Researcher: A lone tryptophan marks this site on a Vibrio site-specific recombinase of the phage integrase family, and the binder is a nanobody.

The target sequence is: MGLVGKSQKRTRRPTSEELKLLKLGLEQRESFRPNGTIRIPFTDILEFSILTCMRIGEVCKLRWEDLNQEHRTILVRDRKDPRKKEGNHMIVPLLGESFEIALKQPDKGDLIFPYNSRSVSAGFQRVRNELGIEDLRYHDLRREGASRLFEKGYSIEEVAQVTGHRNLNILWQVYTQLFPHKLHKKLV

The starting nanobody is: QVQLVETGGGLVQAGGSLRLSCAASGNTSDIIRMGWFRQAPGKQRELVAAIRKNGLIKYADSVKGRFTISRDNTKGSVYLQMNSLKPEDTAVYYCAARVRIGPNYYEDYWGRGTQVTVSS

Predicted complex (target, then binder):
């Protein structure tokens, strides 16, 4: 998550105008295909990342076999503990348009987004810099996604199921910044 | 290792229906996806409908609501029910299967194709 804990915590969210500009710039980058290079659908990946609150590394590892059409969910493998390569699998709802974004991807192998996560991040950073957008990290998109869910009325526990957080204090910090007095009623 | 046999193509008037069948034989246990593609003269081959081993179904936008893909697990057959056919649906329809042959390695197997012609 883009939250930083000690003396100052990150509160950065992209504005609607920044997102509009980013999507336009990323679309231009997507259309360029010299020498048959692989086209990365940056705008789809950006929107999917926000809607699902997923880390880019998780997005690029999602498998078609783990997508459940009936429940509109996906199994996200090996979440949160990089020292444990296997084991922590979580079923995550694909809220909003995210299911349709996943389903429309070309079905060529095992992965829904078969791209190098560093290449996706690099493309985002390049377009961000060309646009003069300051102090926006790819990881801040998780906070944007979580914030949108809170604004729609999802509980901290429900948002945690989407984001995979074990420690709810991080989400409480996001919630508190959106609705300063309401956190009192959500504490257990 | 996988052989695919299509049946059910033919000539039909606009608004009519056809049902395509595809039987898979051979080493079918590693099939991860089966489906139908079509190719009209002068156009690229395009996906029509596919069904993955886990039951996930995809349709091309142009056929959504008119075509239905289904699978008979006991026979290893995949079907395409085509309703409300239009002249634009005229094409050679190919059954396809994607088979996992190793870690991150896949092979596609194709049938010979069956002609579907929709007259006005």
């Amino acid at each position: 998550m883009g939250l930083v804990g000690k003396s100052q915590k990150r509160t950065r969210r992209p504005t609607s105008e920044e997102l509009k500009l980013l999507k336009l710039g990323l679309e231009q980058r997507e259309s360029f295909r010299p020498n048959g290079t692989i086209r990365i659908p940056f705008t789809d990946i950006l929107e999917f990342s926000i809607l699902t609150c997923m880390r880019i590394g998780e997005v690029c590892k999602l498998r078609w076999e783990d997508l459940n059409q009936e429940h509109r969910t996906i199994l996200v493998r090996d979440r949160k503990d990089p020292r444990k390569k296997e084991g922590n699998h979580m079923i995550v709802p694909l809220l909003g348009e995210s299911f349709e974004i996943a389903l429309k991807q070309p079905d060529k192998g095992d992965l829904i987004f078969p791209y190098n996560s560093r290449s996706v991040s690099a493309g985002f950073q390049r377009v961000r810099n060309e646009l003069g957008i300051e102090d926006l990290r790819y990881h801040d998109l998780r906070r944007e996604g979580a914030s949108r869910l809170f604004e729609k009325g999802y509980s901290i526990e429900e948002v945690a199921q989407v984001t995979g957080h074990r420690n709810l204090n991080i989400l409480w910090q996001v919630y508190t910044q959106l609705f300063p007095h309401k956190l009192h009623k959500k504490l257990v | 290792q996988v052989q695919l046999v299509e049946t059910g193509g033919g000539l039909v008037q606009a608004g009519g229906s056809l049902r395509l069948s595809c039987a898979a034989s051979g080493n079918t246990s590693d099939i991860i996806r089966m489906g139908w593609f079509r190719q009209a003269p002068g156009k690229q081959r395009e996906l029509v409908a596919a069904i993955r081993k886990n039951g996930l179904i995809k349709y091309a936008d142009s056929v959504k609501g008119r075509f239905t893909i289904s699978r008979d697990n006991t026979k290893g057959s995949v079907y395409l029910q085509m309703n409300s056919l239009k002249p634009e649906d005229t094409a050679v329809y190919y059954c396809a299967a994607r088979v996992r042959i190793g870690p991150n390695y896949y092979e596609d197997y194709w049938g010979r194709g069956t002609q579907v012609t929709v007259s006005s």

How do they meet?

Modeller: All structures and outcomes here are computed, and none of these nanobodies has been made or assayed. Numbering runs sequentially along each chain, without an antibody scheme. The binder's CDR2 lies against target Trp64, Glu65, Leu67, Gln69 and Leu103, while all three CDRs reach the target loop from Asp107 to Asp110. Each trial mutates the best design so far, the parent sequence, and is compared with it.

Researcher: What does binder Ile57 to Glu do in CDR2?

Modeller: It is predicted to be tolerated, ranking about level, and is not kept. Either residue hydrogen-bonds to target Gln69 through its backbone, which may explain the indifference.

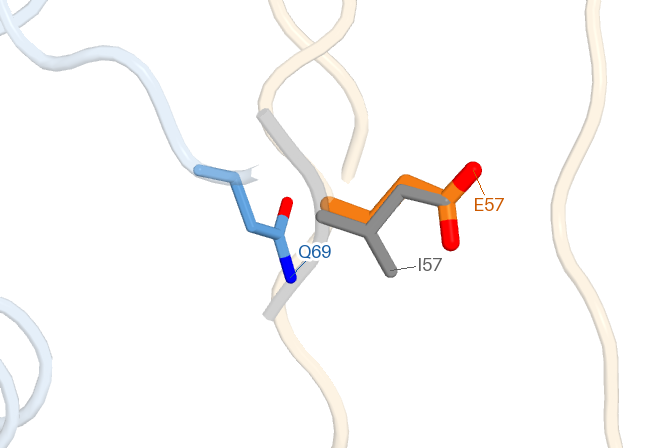
Ile57 to Glu beside target Gln69, with the old side chain gray, the new one orange and target residues blue. Dashes in these pictures mark polar contacts in a single prediction; a bond that most other predictions lack is treated as absent in the text.

Researcher: And nearby Gly55 to Ser?

Modeller: The ranking is essentially unchanged, so glycine stays. Both residues only graze target Gln69, although binder Arg98 gains a hydrogen bond to the target's Asp107 backbone.

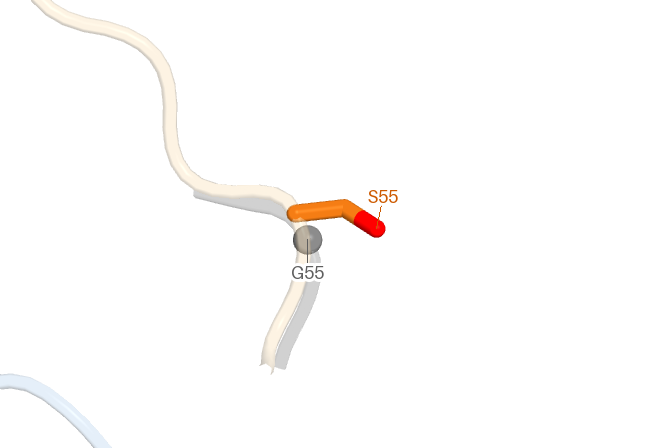
Gly55 to Ser, with no target residue near enough to draw.

Researcher: What about Ile32 to Val with Arg33 to Asp, in CDR1?

Modeller: The pair is predicted to be severely damaging. In the parent sequence, Ile32 skims target Asp110, while Arg33 makes a salt bridge with target Asp107 and hydrogen-bonds to its backbone. The mutant cannot be placed reliably. Repulsion between aspartates is plausible, but neither mutation is isolated.

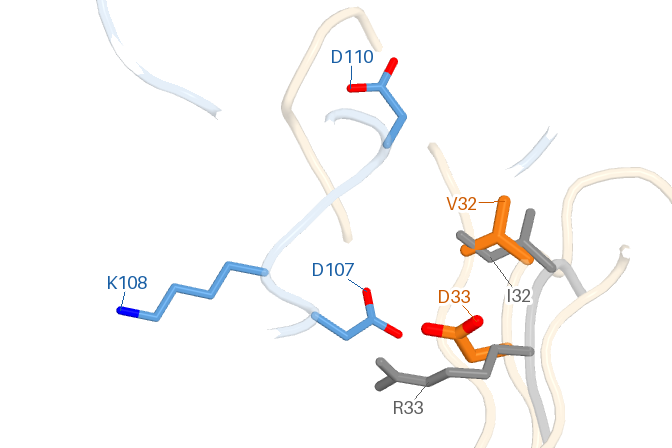
Arg33 to Asp and Ile32 to Val, with target Asp107, Lys108 and Asp110.

Researcher: How does Arg52 to Tyr fare with Arg100 to Tyr?

Modeller: That design ranks far lower. Arg52 in CDR2 rests on target Trp64, pairs with Asp107 and hydrogen-bonds to the Gly109 backbone; Arg100 in CDR3 pairs with target Asp110. Neutral tyrosines cannot form those salt bridges, perhaps why no dependable binding arrangement emerges.

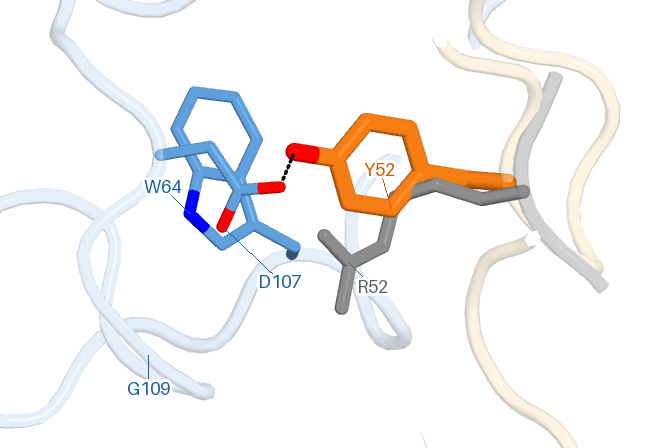
Arg52 to Tyr, with target Trp64, Asp107 and Gly109.

Researcher: What comes of Asn54 to Ser in CDR2?

Modeller: It is predicted to be tolerated, with no real gain, and is not carried forward. Asparagine hydrogen-bonds to the target backbone at Trp64, Glu65 and Leu67. Serine stays against Glu65 and bonds to it through its own backbone, while binder Lys58 gains contact with Trp64, possibly compensating.

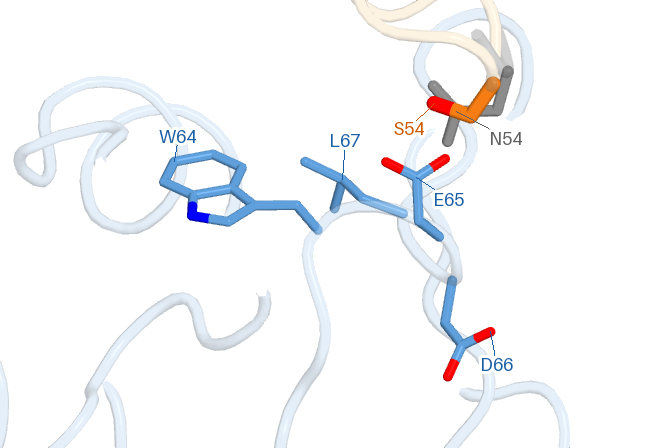
Asn54 to Ser, with target Trp64, Glu65, Asp66 and Leu67.

Researcher: And Ile57 to Thr with Val99 to Ala?

Modeller: This ranks higher and becomes the parent sequence. Threonine keeps the backbone hydrogen bond to target Gln69 and adds another through its hydroxyl. Position 99 in CDR3 has no lasting target contact either way. Binder Ile32 also settles against target Gly109, and binder Lys58 against target Asp107. The hydroxyl is a tempting explanation, but the mutations arrive together.

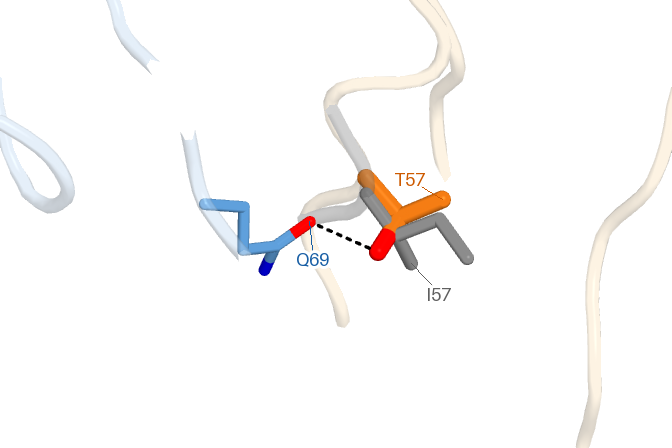
Ile57 to Thr, with target Gln69.

Researcher: What about Arg33 to Ile with Arg100 to Tyr?

Modeller: Together they are predicted to be very damaging. Isoleucine cannot reproduce Arg33's hydrogen bond to the target's Asp107 backbone, nor tyrosine Arg100's salt bridge with target Asp110. Either loss could matter, and the mutant's position on the target is too uncertain to describe.

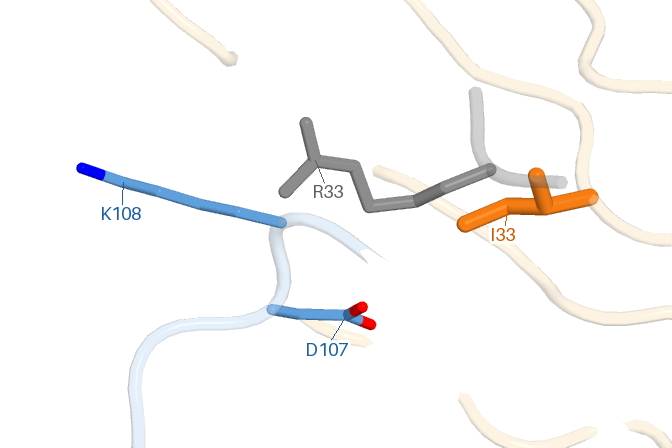
Arg33 to Ile, with target Asp107 and Lys108.

Researcher: How about Lys58 to Leu in CDR2 with Arg98 to Trp in CDR3?

Modeller: It ranks much lower. Lys58 hydrogen-bonds to the target backbone at Leu103 and Gln105, and Arg98 does so at Lys108. The replacements yield no trustworthy complex. Backbone carbonyls may be poorly served by these hydrophobic side chains, though the blame cannot be divided.

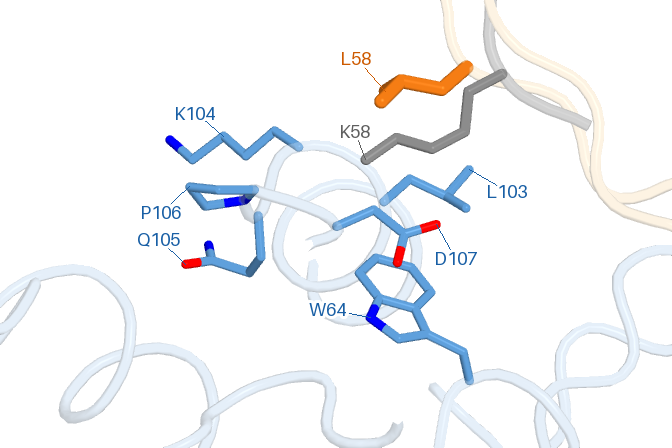
Lys58 to Leu, with target Trp64 and Leu103 through Asp107.

Researcher: What follows from Ile32 to Leu with the binder's Asp108 to Glu?

Modeller: The combination is predicted to be advantageous, and both enter the parent sequence. Leucine lies against target Gly109 as isoleucine does, and binder position 108, in CDR3, makes no consistent target contact before or after. Binder Arg33 actually loses its hydrogen bond and packing with target Asp107, so the contacts leave the gain unexplained.

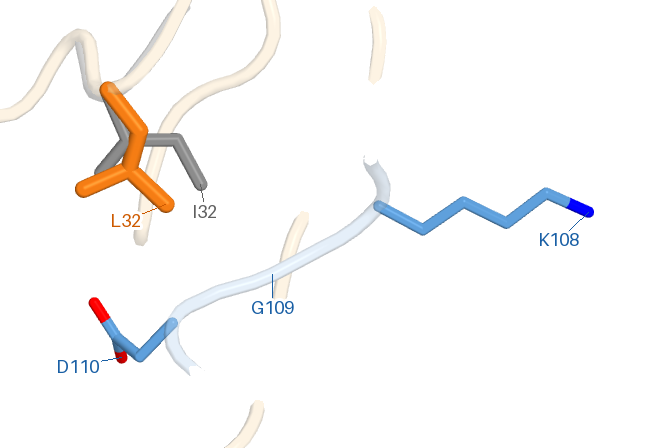
Ile32 to Leu, with target Lys108, Gly109 and Asp110.

Researcher: And Arg33 to Tyr alone?

Modeller: That ranks far lower. Arginine only brushes target Asp107 in this parent sequence, whereas tyrosine sits against it, so contact alone does not explain the drop. Positive charge near this acidic loop may be what matters, which also fits the trials containing aspartate and isoleucine here.

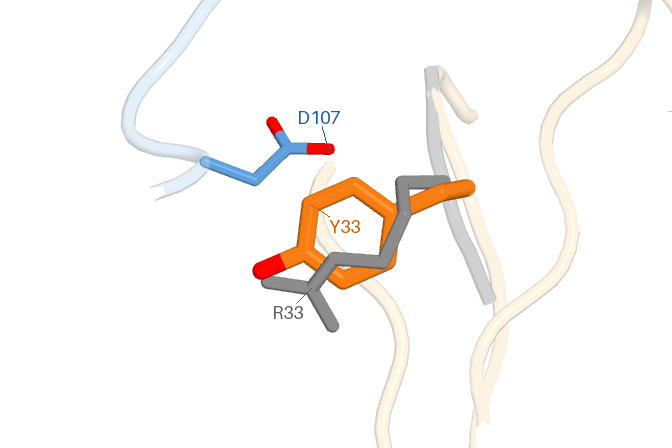
Arg33 to Tyr, with target Asp107.

Researcher: What about Leu32 to Gln with Arg98 to Ile?

Modeller: They are predicted to be highly damaging. Glutamine gives up leucine's contact with target Gly109, and isoleucine scarcely reaches target Lys108, losing arginine's hydrogen bond to that backbone. Binder Arg33 regains its interactions with target Asp107, salt bridge included, apparently without making up the difference. Either mutation could be responsible.

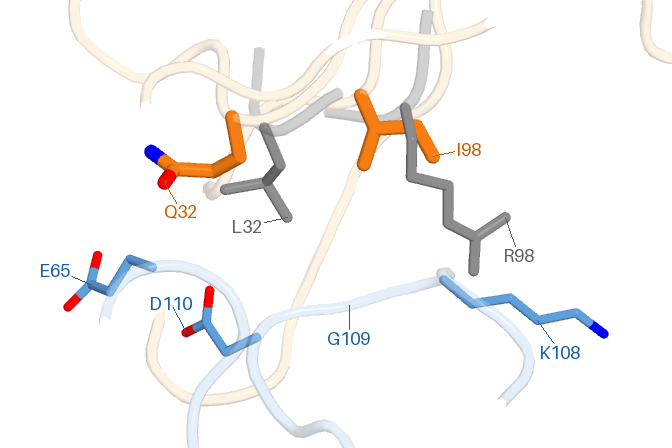
Arg98 to Ile and Leu32 to Gln, with target Glu65, Lys108, Gly109 and Asp110.

Researcher: How does Arg98 to Asn fare?

Modeller: It ranks higher and joins the parent sequence. Asparagine stays against target Lys108 but hydrogen-bonds to the backbone of Gly109 instead. Binder Arg33 recovers its packing and backbone bond with target Asp107, while binder Tyr106 loses its bond to the target's Asp110 backbone. A short, neutral amide may suit this spot by bonding to the loop without placing positive charge beside a lysine.

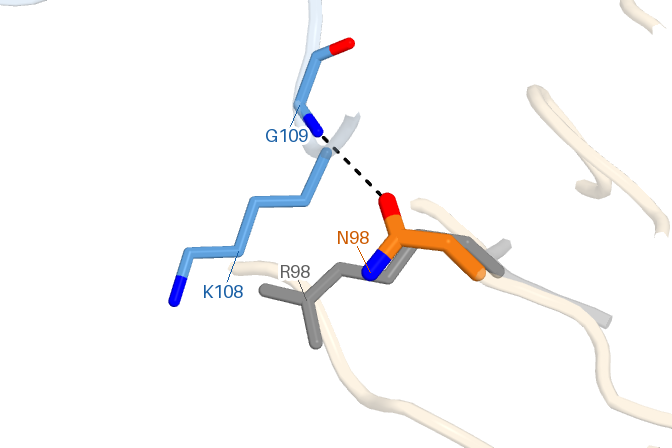
Arg98 to Asn, with target Lys108 and Gly109.

Researcher: And Leu32 to Ile, restoring the starting residue?

Modeller: The reversal is predicted to be strongly damaging. Both isomers touch target Gly109, but binder Asn98 loses its Lys108 packing and shifts its hydrogen bond from the target's Gly109 backbone to that of Lys108. Binder Leu56 also leaves target Leu103, while binder Asn104 and Tyr106 pick up target Leu111 and Lys108, respectively. Branching nearer the backbone may shift the interface, at least with Asn98 present.

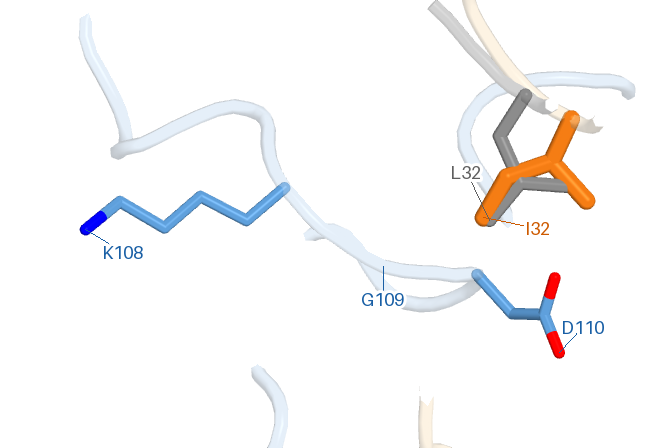
Leu32 to Ile, with target Lys108, Gly109 and Asp110.

Researcher: What does Asn54 to Lys do?

Modeller: It ranks lower. Asparagine's hydrogen bonds to the target backbone at Trp64 and Glu65 give way to a glancing contact with Glu65, and binder Tyr106 loses its hold on target Asp110. Since serine is tolerated in an earlier parent sequence, a compact polar residue seems to fit better than a long charged one, even beside a glutamate.

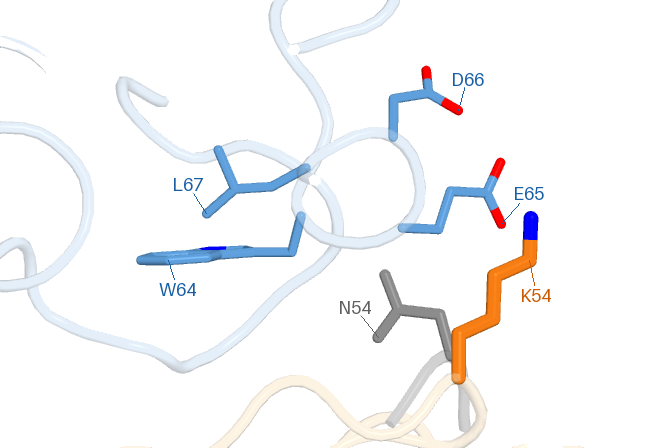
Asn54 to Lys, with target Trp64, Glu65, Asp66 and Leu67.

Researcher: What about Arg100 to Tyr with Tyr106 to Arg, within CDR3?

Modeller: The swap ranks far lower. Tyr100 touches target Asp110 without the salt bridge. Arg106 bonds to the target's Asp107 backbone, abandoning tyrosine's packing against Gly109 and Asp110 and its hydrogen bond to Asp110. Net charge is unchanged, which suggests that placement matters, though the individual effects are unknown.

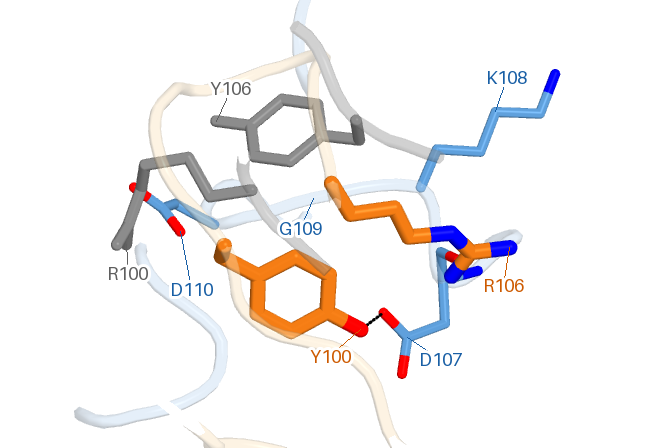
Tyr106 to Arg and Arg100 to Tyr, with target Asp107 through Asp110.

Researcher: And Arg52 to Gln?

Modeller: This mutation is predicted to be severely damaging. Glutamine still rests on target Trp64 but loses the Asp107 salt bridge and the Gly109 backbone bond. Binder Lys58 and Arg33, respectively, take over those interactions without rescuing the design. Arginine probably suits this position because it spans the tryptophan and the acidic loop, consistent with the trial containing Tyr52.

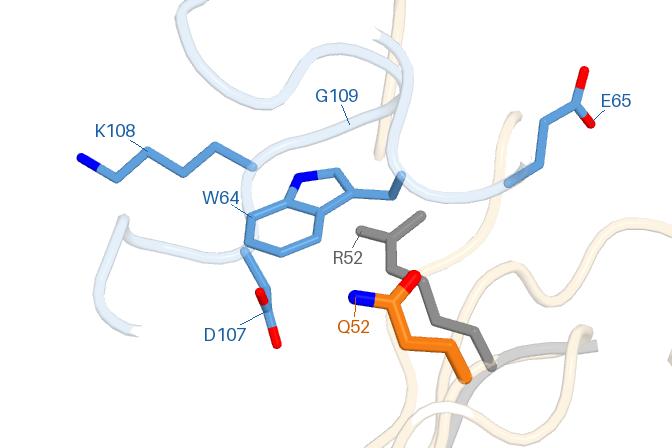
Arg52 to Gln, with target Trp64, Glu65, Asp107, Lys108 and Gly109.

Researcher: Which design ranks highest overall?

Modeller: The one carrying Ile32 to Leu, Ile57 to Thr, Arg98 to Asn, Val99 to Ala and Asp108 to Glu. It ranks far higher than the start, although confidence in its predicted interface is only moderate.

Its sequence is: QVQLVETGGGLVQAGGSLRLSCAASGNTSDILRMGWFRQAPGKQRELVAAIRKNGLTKYADSVKGRFTISRDNTKGSVYLQMNSLKPEDTAVYYCAANARIGPNYYEEYWGRGTQVTVSS

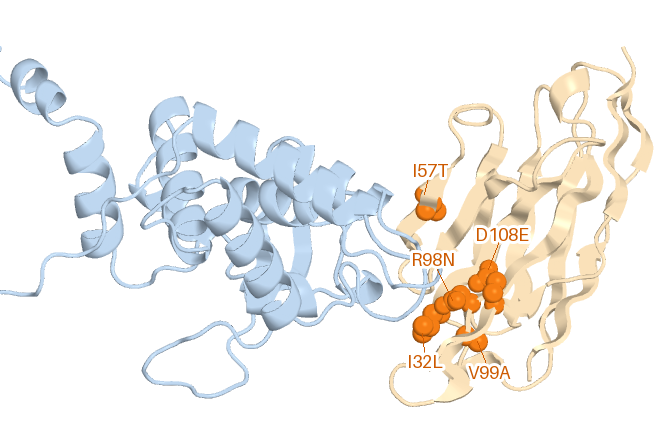
The final complex, with the target pale blue, the binder pale orange and side chains that differ from the start as orange spheres.

Researcher: So what does this target want from a binder?

Modeller: The predictions favor well-placed positive charge facing the target's acidic loop: binder Arg33 and Arg52 near Asp107, and Arg100 near Asp110, though Arg100 is only ever changed alongside another residue. Along the same loop, they favor binder Leu32 against Gly109, a short amide at 98 bonding to the backbone, and an aromatic ring with a hydroxyl, Tyr106, against Gly109 and Asp110.

Around target Trp64, the favored binder has a small polar residue at 54 and keeps hydrophobic Leu56, which is never varied. Its Thr57 bonds to target Gln69 and its Lys58 to the target backbone at Leu103 and Gln105, though support for these, as for Tyr106, comes from paired mutations.

The predictions argue against removing the arginines at 33, 52 and 100, or placing lysine at 54 or isoleucine at 32 in the final design. Less certainly, they disfavor hydrophobic replacements at 58 and 98, where the target's backbone offers hydrogen bonds.